Biochemist: The target is the bacterial ribosome-associated translation inhibitor RaiA: MRITARNFELTETLREYISKRLGHLNRYSDHIIDSEIILIEERGQYKGEMIVKVKGRTIKAETKDNDVLKVVDELKDIVIRELKKYEEKLKDHRR

The starting minibinder is: MSEEERERILAELRDTLNDRLEEALASSPETRRKFKDTLMGVGVAFISRIVREKDPARKQFLKSMLDIINEVFAKVRARVEEDARQ

Computed backbone of the complex, before any changes:
């Protein structure tokens, strides 16, 4: 998973935290091709975008907060919810 | 707090964390992983504090402390990665 930080320093402990919190998305889908998180600091706010490519489509999540750790946690929750919906649609397909 | 006091505290933090690092490097792979996770948590807590700090001098002091934490973190992480290859 690619991690990009803009307008603030991505320290090694923050990078490790992100990797640990988001490192197990494959528990929710075997169809993940690629994933990326982009964090941007502006005027005391952090915007986060996460892009998860799966077979057949792309899942995008975004959020913002003044606490970068809350941004990471919310992105995780959104992406997990979308992965579960994606997998349900695959199973619900009676072909 | 004076500049001299800040530098003394930074030196003491560095010495303390290096001692803990030496102990971890001499211990089991499990102990090194636990130390790495502890440092990650400490570093993350400093990030939260730095984000909220408004005084430039205190903010810089907290950043200097975080720099030391990250230096030691990088060393134990490298050994944890080496452990995983063996």
């Amino acid at each position: 998973m690619r991690i990009t930080a803009r307008n603030f320093e991505l320290t090694e402990t923050l990078r490790e935290y992100i990797s640990k919190r988001l490192g197990h998305l494959n528990r929710y889908s075997d169809h993940i091709i690629d994933s990326e998180i982009i964090l941007i600091e502006e005027r005391g706010q952090y915007k986060g975008e996460m892009i998860v490519k799966v077979k057949g489509r792309t899942i995008k999540a975004e959020t913002k907060d003044n606490d970068v750790l809350k941004v990471v946690d919310e992105l995780k929750d959104i992406v997990i919810r979308e992965l579960k919906k994606y997998e349900e649609k695959l199973k619900d397909h009676r072909r | 707090m004076s500049e001299e006091e800040r530098e003394r505290i930074l030196a003491e933090l560095r010495d303390t964390l290096n001692d803990r690092l030496e102990e971890a490097l001499a211990s089991s792979p499990e102990t090194r992983r636990k130390f790495k996770d502890t440092l990650m948590g400490v570093g993350v807590a400093f990030i939260s504090r730095i984000v909220r700090e408004k005084d430039p001098a205190r903010k810089q002091f907290l950043k200097s402390m975080l720099d030391i934490i990250n230096e030691v973190f990088a060393k134990v992480r490298a050994r944890v990665e080496e452990d995983a290859r063996q």

Structural biologist: All structures and binding outcomes here are model predictions, not experimental measurements.

Biochemist: What does the first trial, I47D in the binder, do?

Structural biologist: The modelled interface improves. In helix 2, Ile47 packs against the target's Leu14. Aspartate keeps that contact and adds hydrogen bonds to Thr11 and, through the backbone, Tyr46. Nearby, the binder's Ser48 gains a hydrogen bond to the target's Val68 backbone. A small polar group seems to suit this partly polar site, and I47D enters the parent sequence.

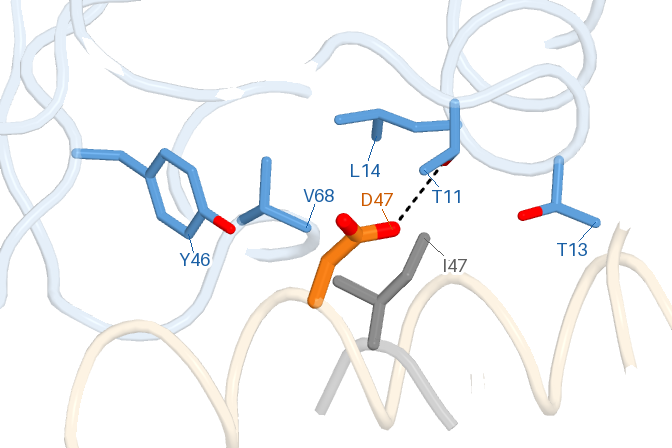
I47D near the target's Thr11, Leu14 and Tyr46, with the old side chain gray, the new one orange and target residues blue. These views use one predicted model apiece and draw its polar contacts as dashes; a bond that most other predictions lack is treated as absent in the text.

Biochemist: And V51S, one helical turn along?

Structural biologist: That change is computed to be unfavorable. Val51 lies against the target's Glu41, Gly44, Gln45, Tyr46 and Asn66. Serine retains Tyr46 and hydrogen-bonds to the Asn66 backbone, apparently too little compensation for the lost packing. The binder's Asp47 and Ser48 also lose their bonds to Tyr46 and Val68. Valine stays.

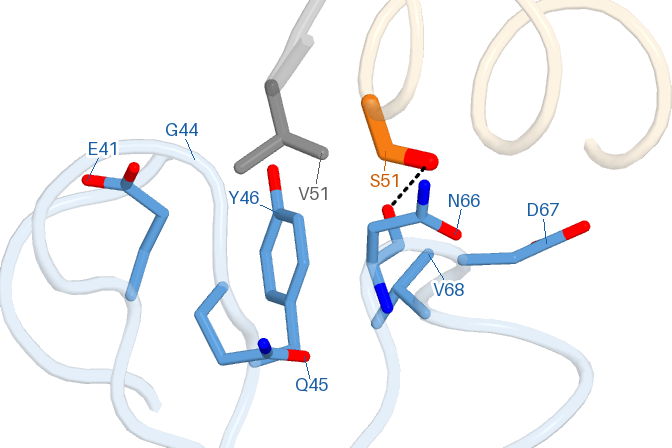
V51S with the target's Glu41, Tyr46 and Asn66.

Biochemist: How about V44A, V51M and R52K together?

Structural biologist: The modelled interface deteriorates. Shrinking Val44 gives up the target's Leu14 and Leu69, leaving Tyr17. Met51 shifts toward the target's Phe8 and Val68, while Lys52 forms a salt bridge with Asp67 that arginine lacks. Lost hydrophobic packing may outweigh that gain, though no change is isolated.

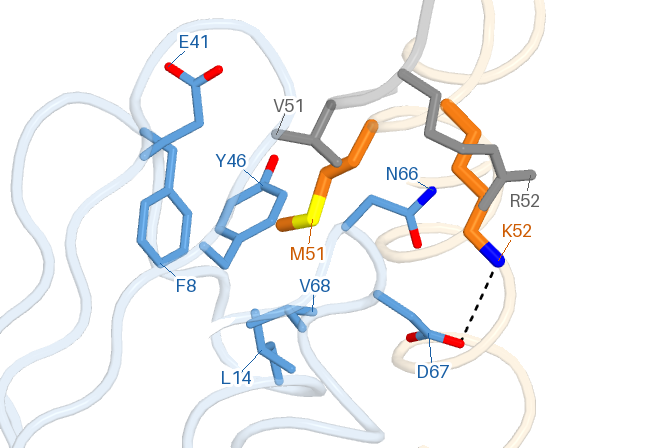
V51M and R52K near the target's Phe8, Tyr46 and Asp67.

Biochemist: What comes of K36L, S48R and L66I?

Structural biologist: They are computed to be strongly unfavorable. Leu36 forfeits lysine's salt bridge with the target's Glu16. Arg48 trades serine's bond to the Val68 backbone for a salt bridge with Asp67 and packing on Leu69. Ile66, in helix 3, still meets the target's Thr11. These exchanges do not readily explain so large a decline.

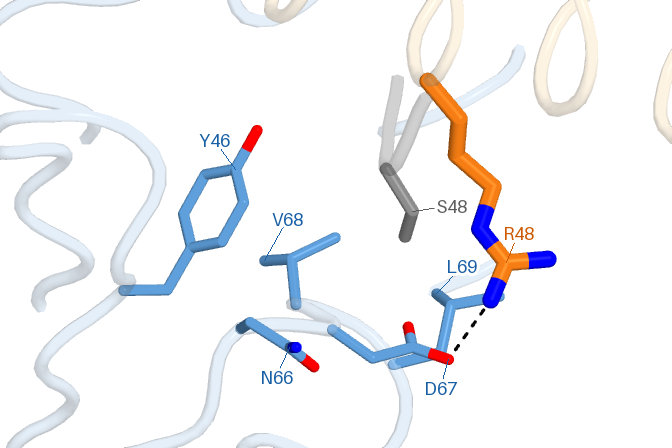
S48R beside the target's Asp67, Val68 and Leu69.

Biochemist: Next, V44S, D47P and F73L?

Structural biologist: The modelled interface deteriorates sharply, and the binder can no longer be placed reliably. Serine removes hydrophobic bulk facing the target's Leu14, Tyr17 and Leu69. Proline cannot make aspartate's bond to Thr11 and may distort helix 2. Leucine replaces the ring resting on the target's Glu12, Thr13 and Glu16. Any of these could contribute.

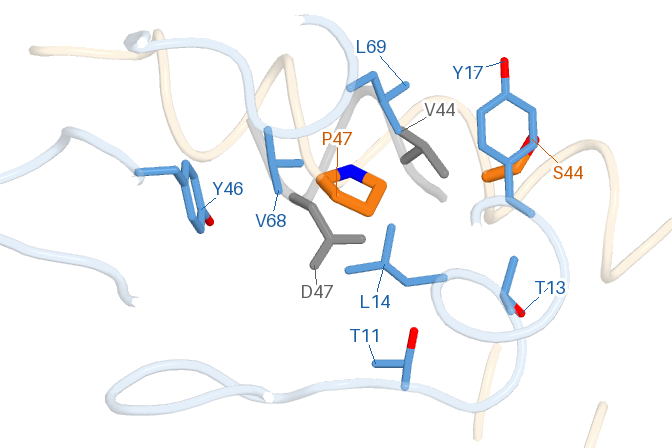
D47P and V44S near the target's Thr11, Leu14 and Tyr17.

Biochemist: What about M40F alone?

Structural biologist: It is computed to be very unfavorable, leaving the binding arrangement uncertain. Met40 lies along the target's helical residues Glu16, Tyr17 and Lys20. A rigid ring may not fit like flexible methionine, at least with the binder's present neighboring side chains.

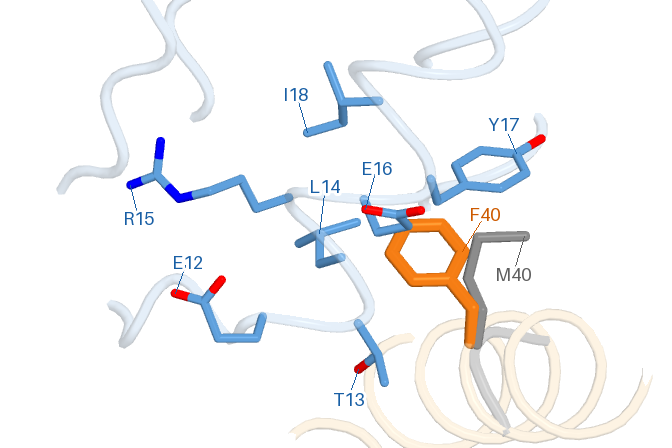
M40F overlaid on the parent's pose, by the target's Glu16 and Tyr17.

Biochemist: And L39F, D47E and V51P?

Structural biologist: Again the modelled interface deteriorates greatly. Position 39 only grazes the target's Thr13 with either residue. Glu47 preserves the contacts with Thr11 and Leu14 but loses the backbone bond to Tyr46. Pro51 retains only Tyr46 from valine's broad patch and, lacking an amide hydrogen, could disrupt the helix.

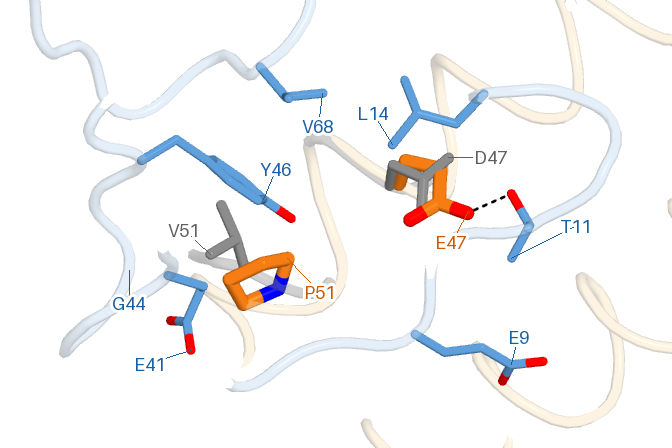
D47E and V51P with the target's Thr11, Leu14 and Tyr46.

Biochemist: How does V44L fare by itself?

Structural biologist: The change is computed to be highly unfavorable, with no dependable docking. Val44 fits against the target's Leu14, Tyr17 and Leu69. Leucine is also hydrophobic but reaches farther, which this parent sequence may not accommodate.

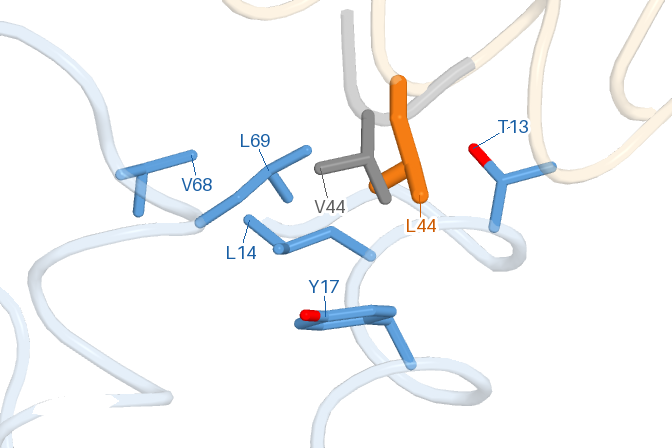
V44L facing the target's Leu14, Tyr17 and Leu69.

Biochemist: What happens with D37P, S48N and N70R?

Structural biologist: The modelled interface deteriorates severely, and new contacts cannot be assigned. Proline removes Asp37's salt bridge with the target's Lys20, and asparagine replaces the serine bonded to Val68. In helix 3, Asn70 hydrogen-bonds to the target's Thr13 and the backbone of Glu12 and Thr13, a close fit that long arginine probably cannot reproduce.

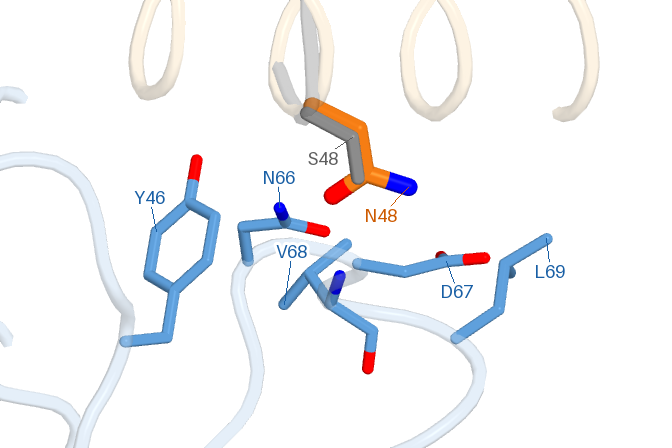
S48N superimposed on the parent's pose, near the target's Asp67 and Val68.

Biochemist: And D37E, M40N and V44E?

Structural biologist: That set is computed to be strongly unfavorable, giving no trustworthy complex. Glu37 keeps the charge that pairs with the target's Lys20. However, Asn40 and Glu44 put polar groups where hydrophobic side chains cover Tyr17, and burying them would probably be costly.

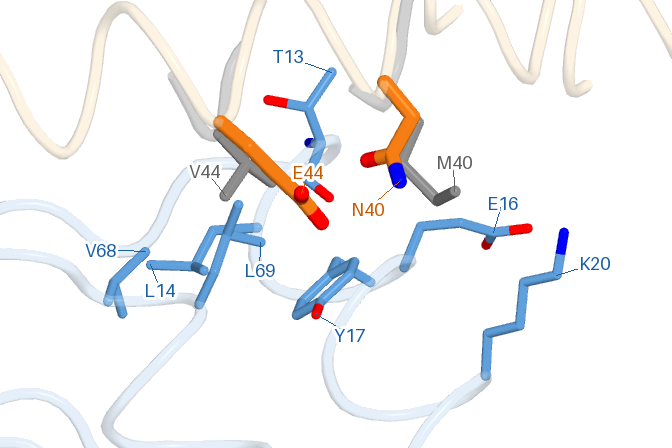
M40N and V44E placed on the parent's pose, by the target's Tyr17 and Leu69.

Biochemist: What of L39M, N70A and F73V?

Structural biologist: The modelled interface deteriorates drastically, and the binder's position is unresolved. Leu39 is peripheral, but Ala70 cannot make asparagine's side-chain hydrogen bonds, and Val73 offers less surface than phenylalanine. Together they plausibly loosen helix 3 from the target's Glu12 and Thr13.

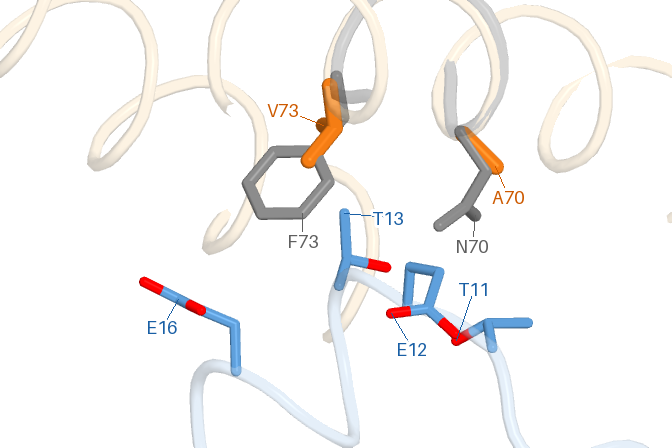
N70A and F73V overlaid on the parent's pose, by the target's Glu12 and Thr13.

Biochemist: Then V51I, R52L and F73L?

Structural biologist: These are computed to be very unfavorable, with no settled placement. Isoleucine adds bulk near the target's Tyr46, Leu52 replaces an arginine that merely brushes Gly44 and Asn66, and Leu73 again removes the ring over Glu12 and Thr13. Their separate effects are unknown.

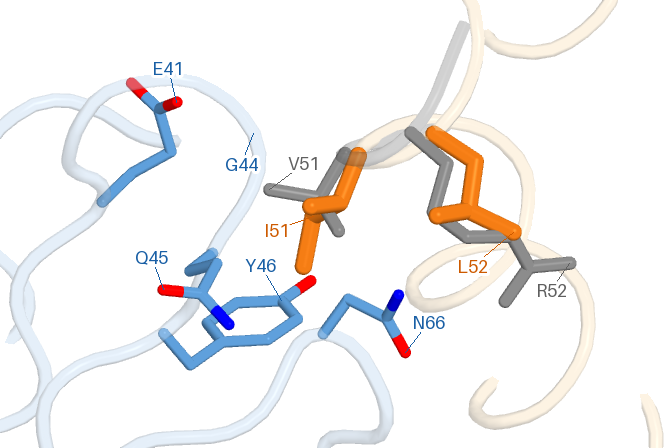
V51I and R52L set on the parent's pose, near the target's Tyr46 and Asn66.

Biochemist: What do M40F, V44L and V51S do in combination?

Structural biologist: The modelled interface improves, although each is unfavorable alone. Phe40 keeps methionine's partners on the target and adds Thr13. Leu44 exchanges Leu14 for Thr13 while retaining Tyr17 and Leu69. Ser51 packs against Tyr46 and Val68 and hydrogen-bonds to the Asn66 and Val68 backbone.

The binder's Asp47 loses its Tyr46 bond but gains bonds to the target's Thr13 and Leu14 backbone. The binder's Ser48 switches its bond from Val68 to Asp67, while its Lys36 loses Glu16 and sits near the like-charged Lys20. Perhaps helix 2 reseats, with a smaller residue at 51 accommodating larger ones at 40 and 44. All three changes join the parent sequence.

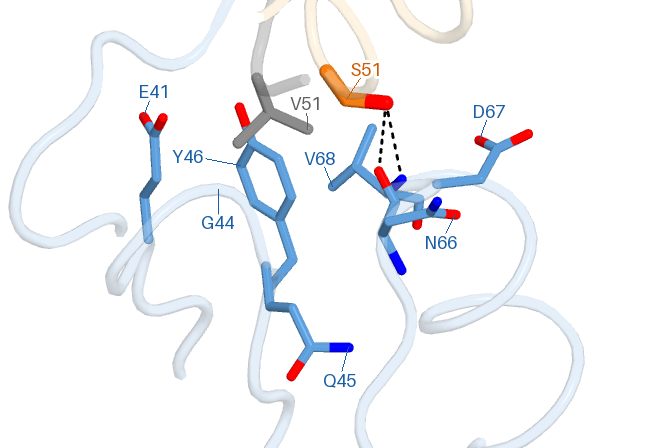
V51S with the target's Tyr46, Asn66 and Val68.

Biochemist: From there, F40Y, G43H and S48H?

Structural biologist: The trio is computed to be highly unfavorable, and docking becomes unreliable. Tyrosine adds a hydroxyl to the ring against the target's Tyr17. Histidines replace a glycine close to Thr13 and the serine bonded to Asp67. Crowding is a possible cause.

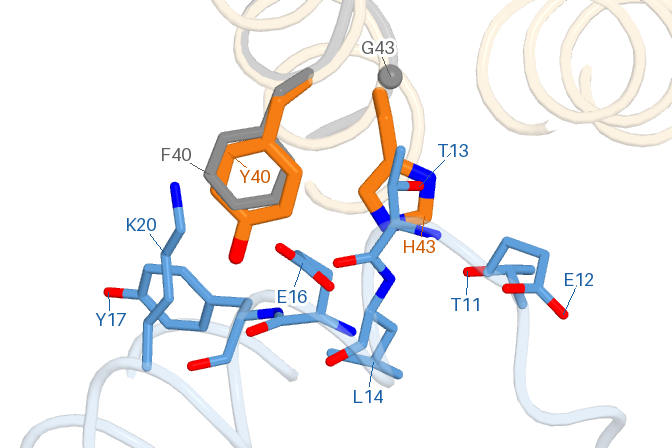
F40Y and G43H laid over the parent's pose, near the target's Thr13 and Tyr17.

Biochemist: And F40I alone?

Structural biologist: The modelled interface deteriorates steeply, leaving no credible arrangement. Phe40 spans the target's Thr13, Glu16, Tyr17 and Lys20. Shorter, beta-branched isoleucine probably cannot cover that surface, so shape appears to matter beyond hydrophobicity.

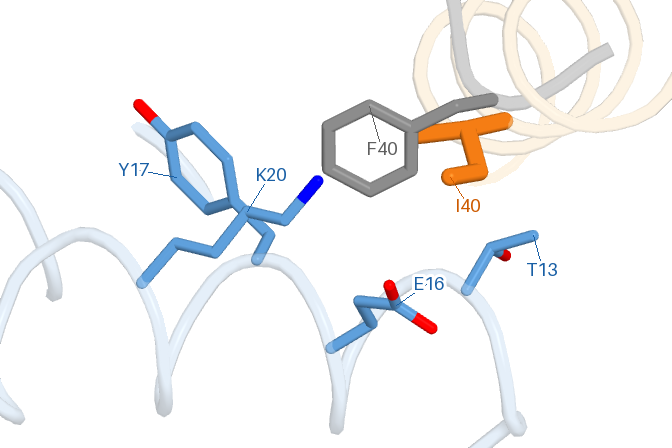
F40I beside the target's Thr13, Glu16, Tyr17 and Lys20.

Biochemist: How do L44M, S48R and F73H turn out?

Structural biologist: They are computed to be strongly unfavorable, with the new contacts uncertain. Methionine alters the shape against the target's Tyr17 and Leu69, arginine is much bulkier than the serine beside Asp67, and histidine puts a more polar ring over Thr13. No single cause can be picked out.

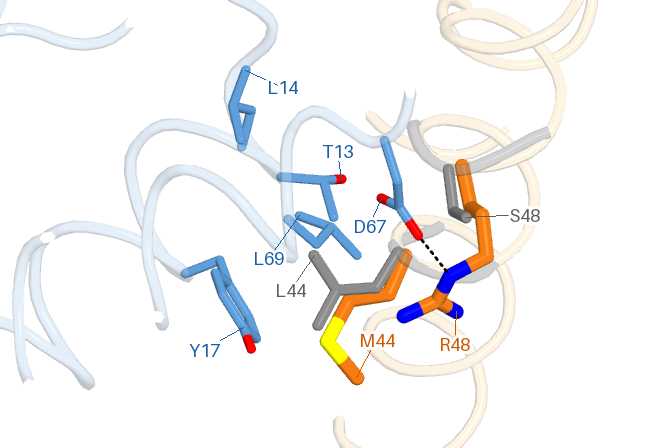
L44M and S48R near the target's Tyr17, Asp67 and Leu69.

Biochemist: What about E22A, K36Y and R77K?

Structural biologist: The modelled interface is essentially unchanged, so the parent sequence stays. Position 22, in helix 1, makes no lasting target contact either way. Tyr36 removes the like-charge pairing with the target's Lys20 and hydrogen-bonds to Glu16. Arg77, in helix 3, forms salt bridges with Glu12 and Glu16, whereas lysine keeps only Glu16. Gains and losses may cancel.

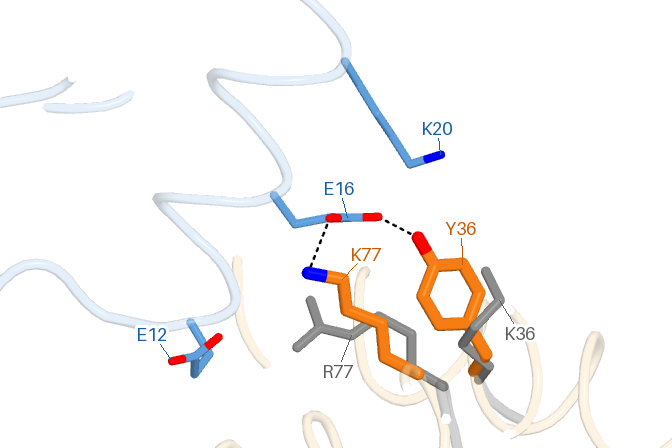
R77K and K36Y with the target's Glu12, Glu16 and Lys20.

Biochemist: And R77M?

Structural biologist: That is computed to be very unfavorable. Neutral methionine loses the salt bridges and scarcely reaches the target's Glu16. The binder's Asn70 also loses its bond to the Glu12 backbone, Phe73 loses Glu16, and Asp47 no longer packs on Leu14. Positive charge here seems to anchor helix 3.

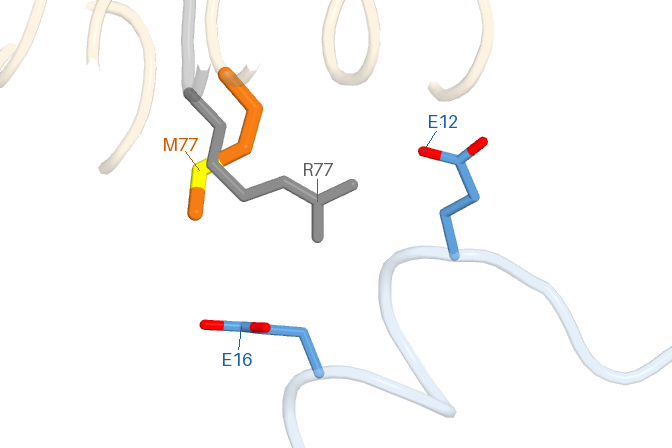
R77M facing the target's Glu12 and Glu16.

Biochemist: Which design is best overall?

Structural biologist: The one carrying M40F, V44L, I47D and V51S, whose modelled interface is confidently placed and greatly improved over the start: MSEEERERILAELRDTLNDRLEEALASSPETRRKFKDTLFGVGLAFDSRISREKDPARKQFLKSMLDIINEVFAKVRARVEEDARQ

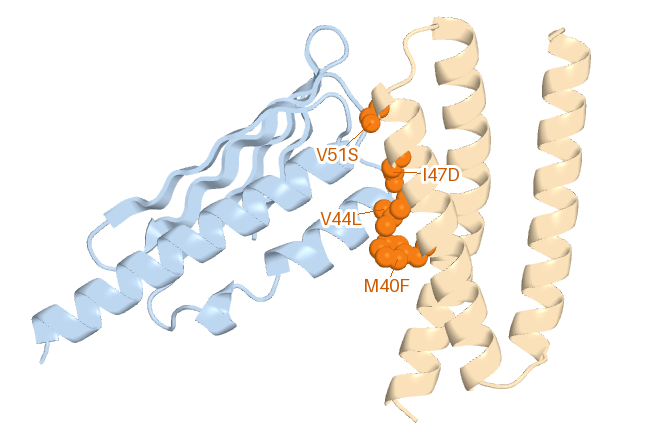
The final complex, with the target pale blue, the binder pale orange and side chains differing from the start as orange spheres.

Biochemist: So what does this target want from a binder?

Structural biologist: On binder helix 2, the predictions favor hydrophobic Phe40 and Leu44 over the target's Tyr17, together with small, polar Ser51 bonding to the Asn66 and Val68 backbone. These work as a set. They also favor Asp47 hydrogen-bonding around the target's Thr11, Thr13 and Leu14, and the best design retains Ser48 and Arg52 against Asp67.

On helix 3, they favor positive charge at 77 facing the target's Glu12 and Glu16. Asn70 for hydrogen bonds and Phe73 for packing near Thr13 look worth keeping, though neither is changed alone. Avoid a neutral residue at 77 and isolated swaps at 40, 44 or 51. On the weaker evidence of combined changes, also avoid prolines in helix 2, polar residues at 40 or 44, and larger side chains at 48.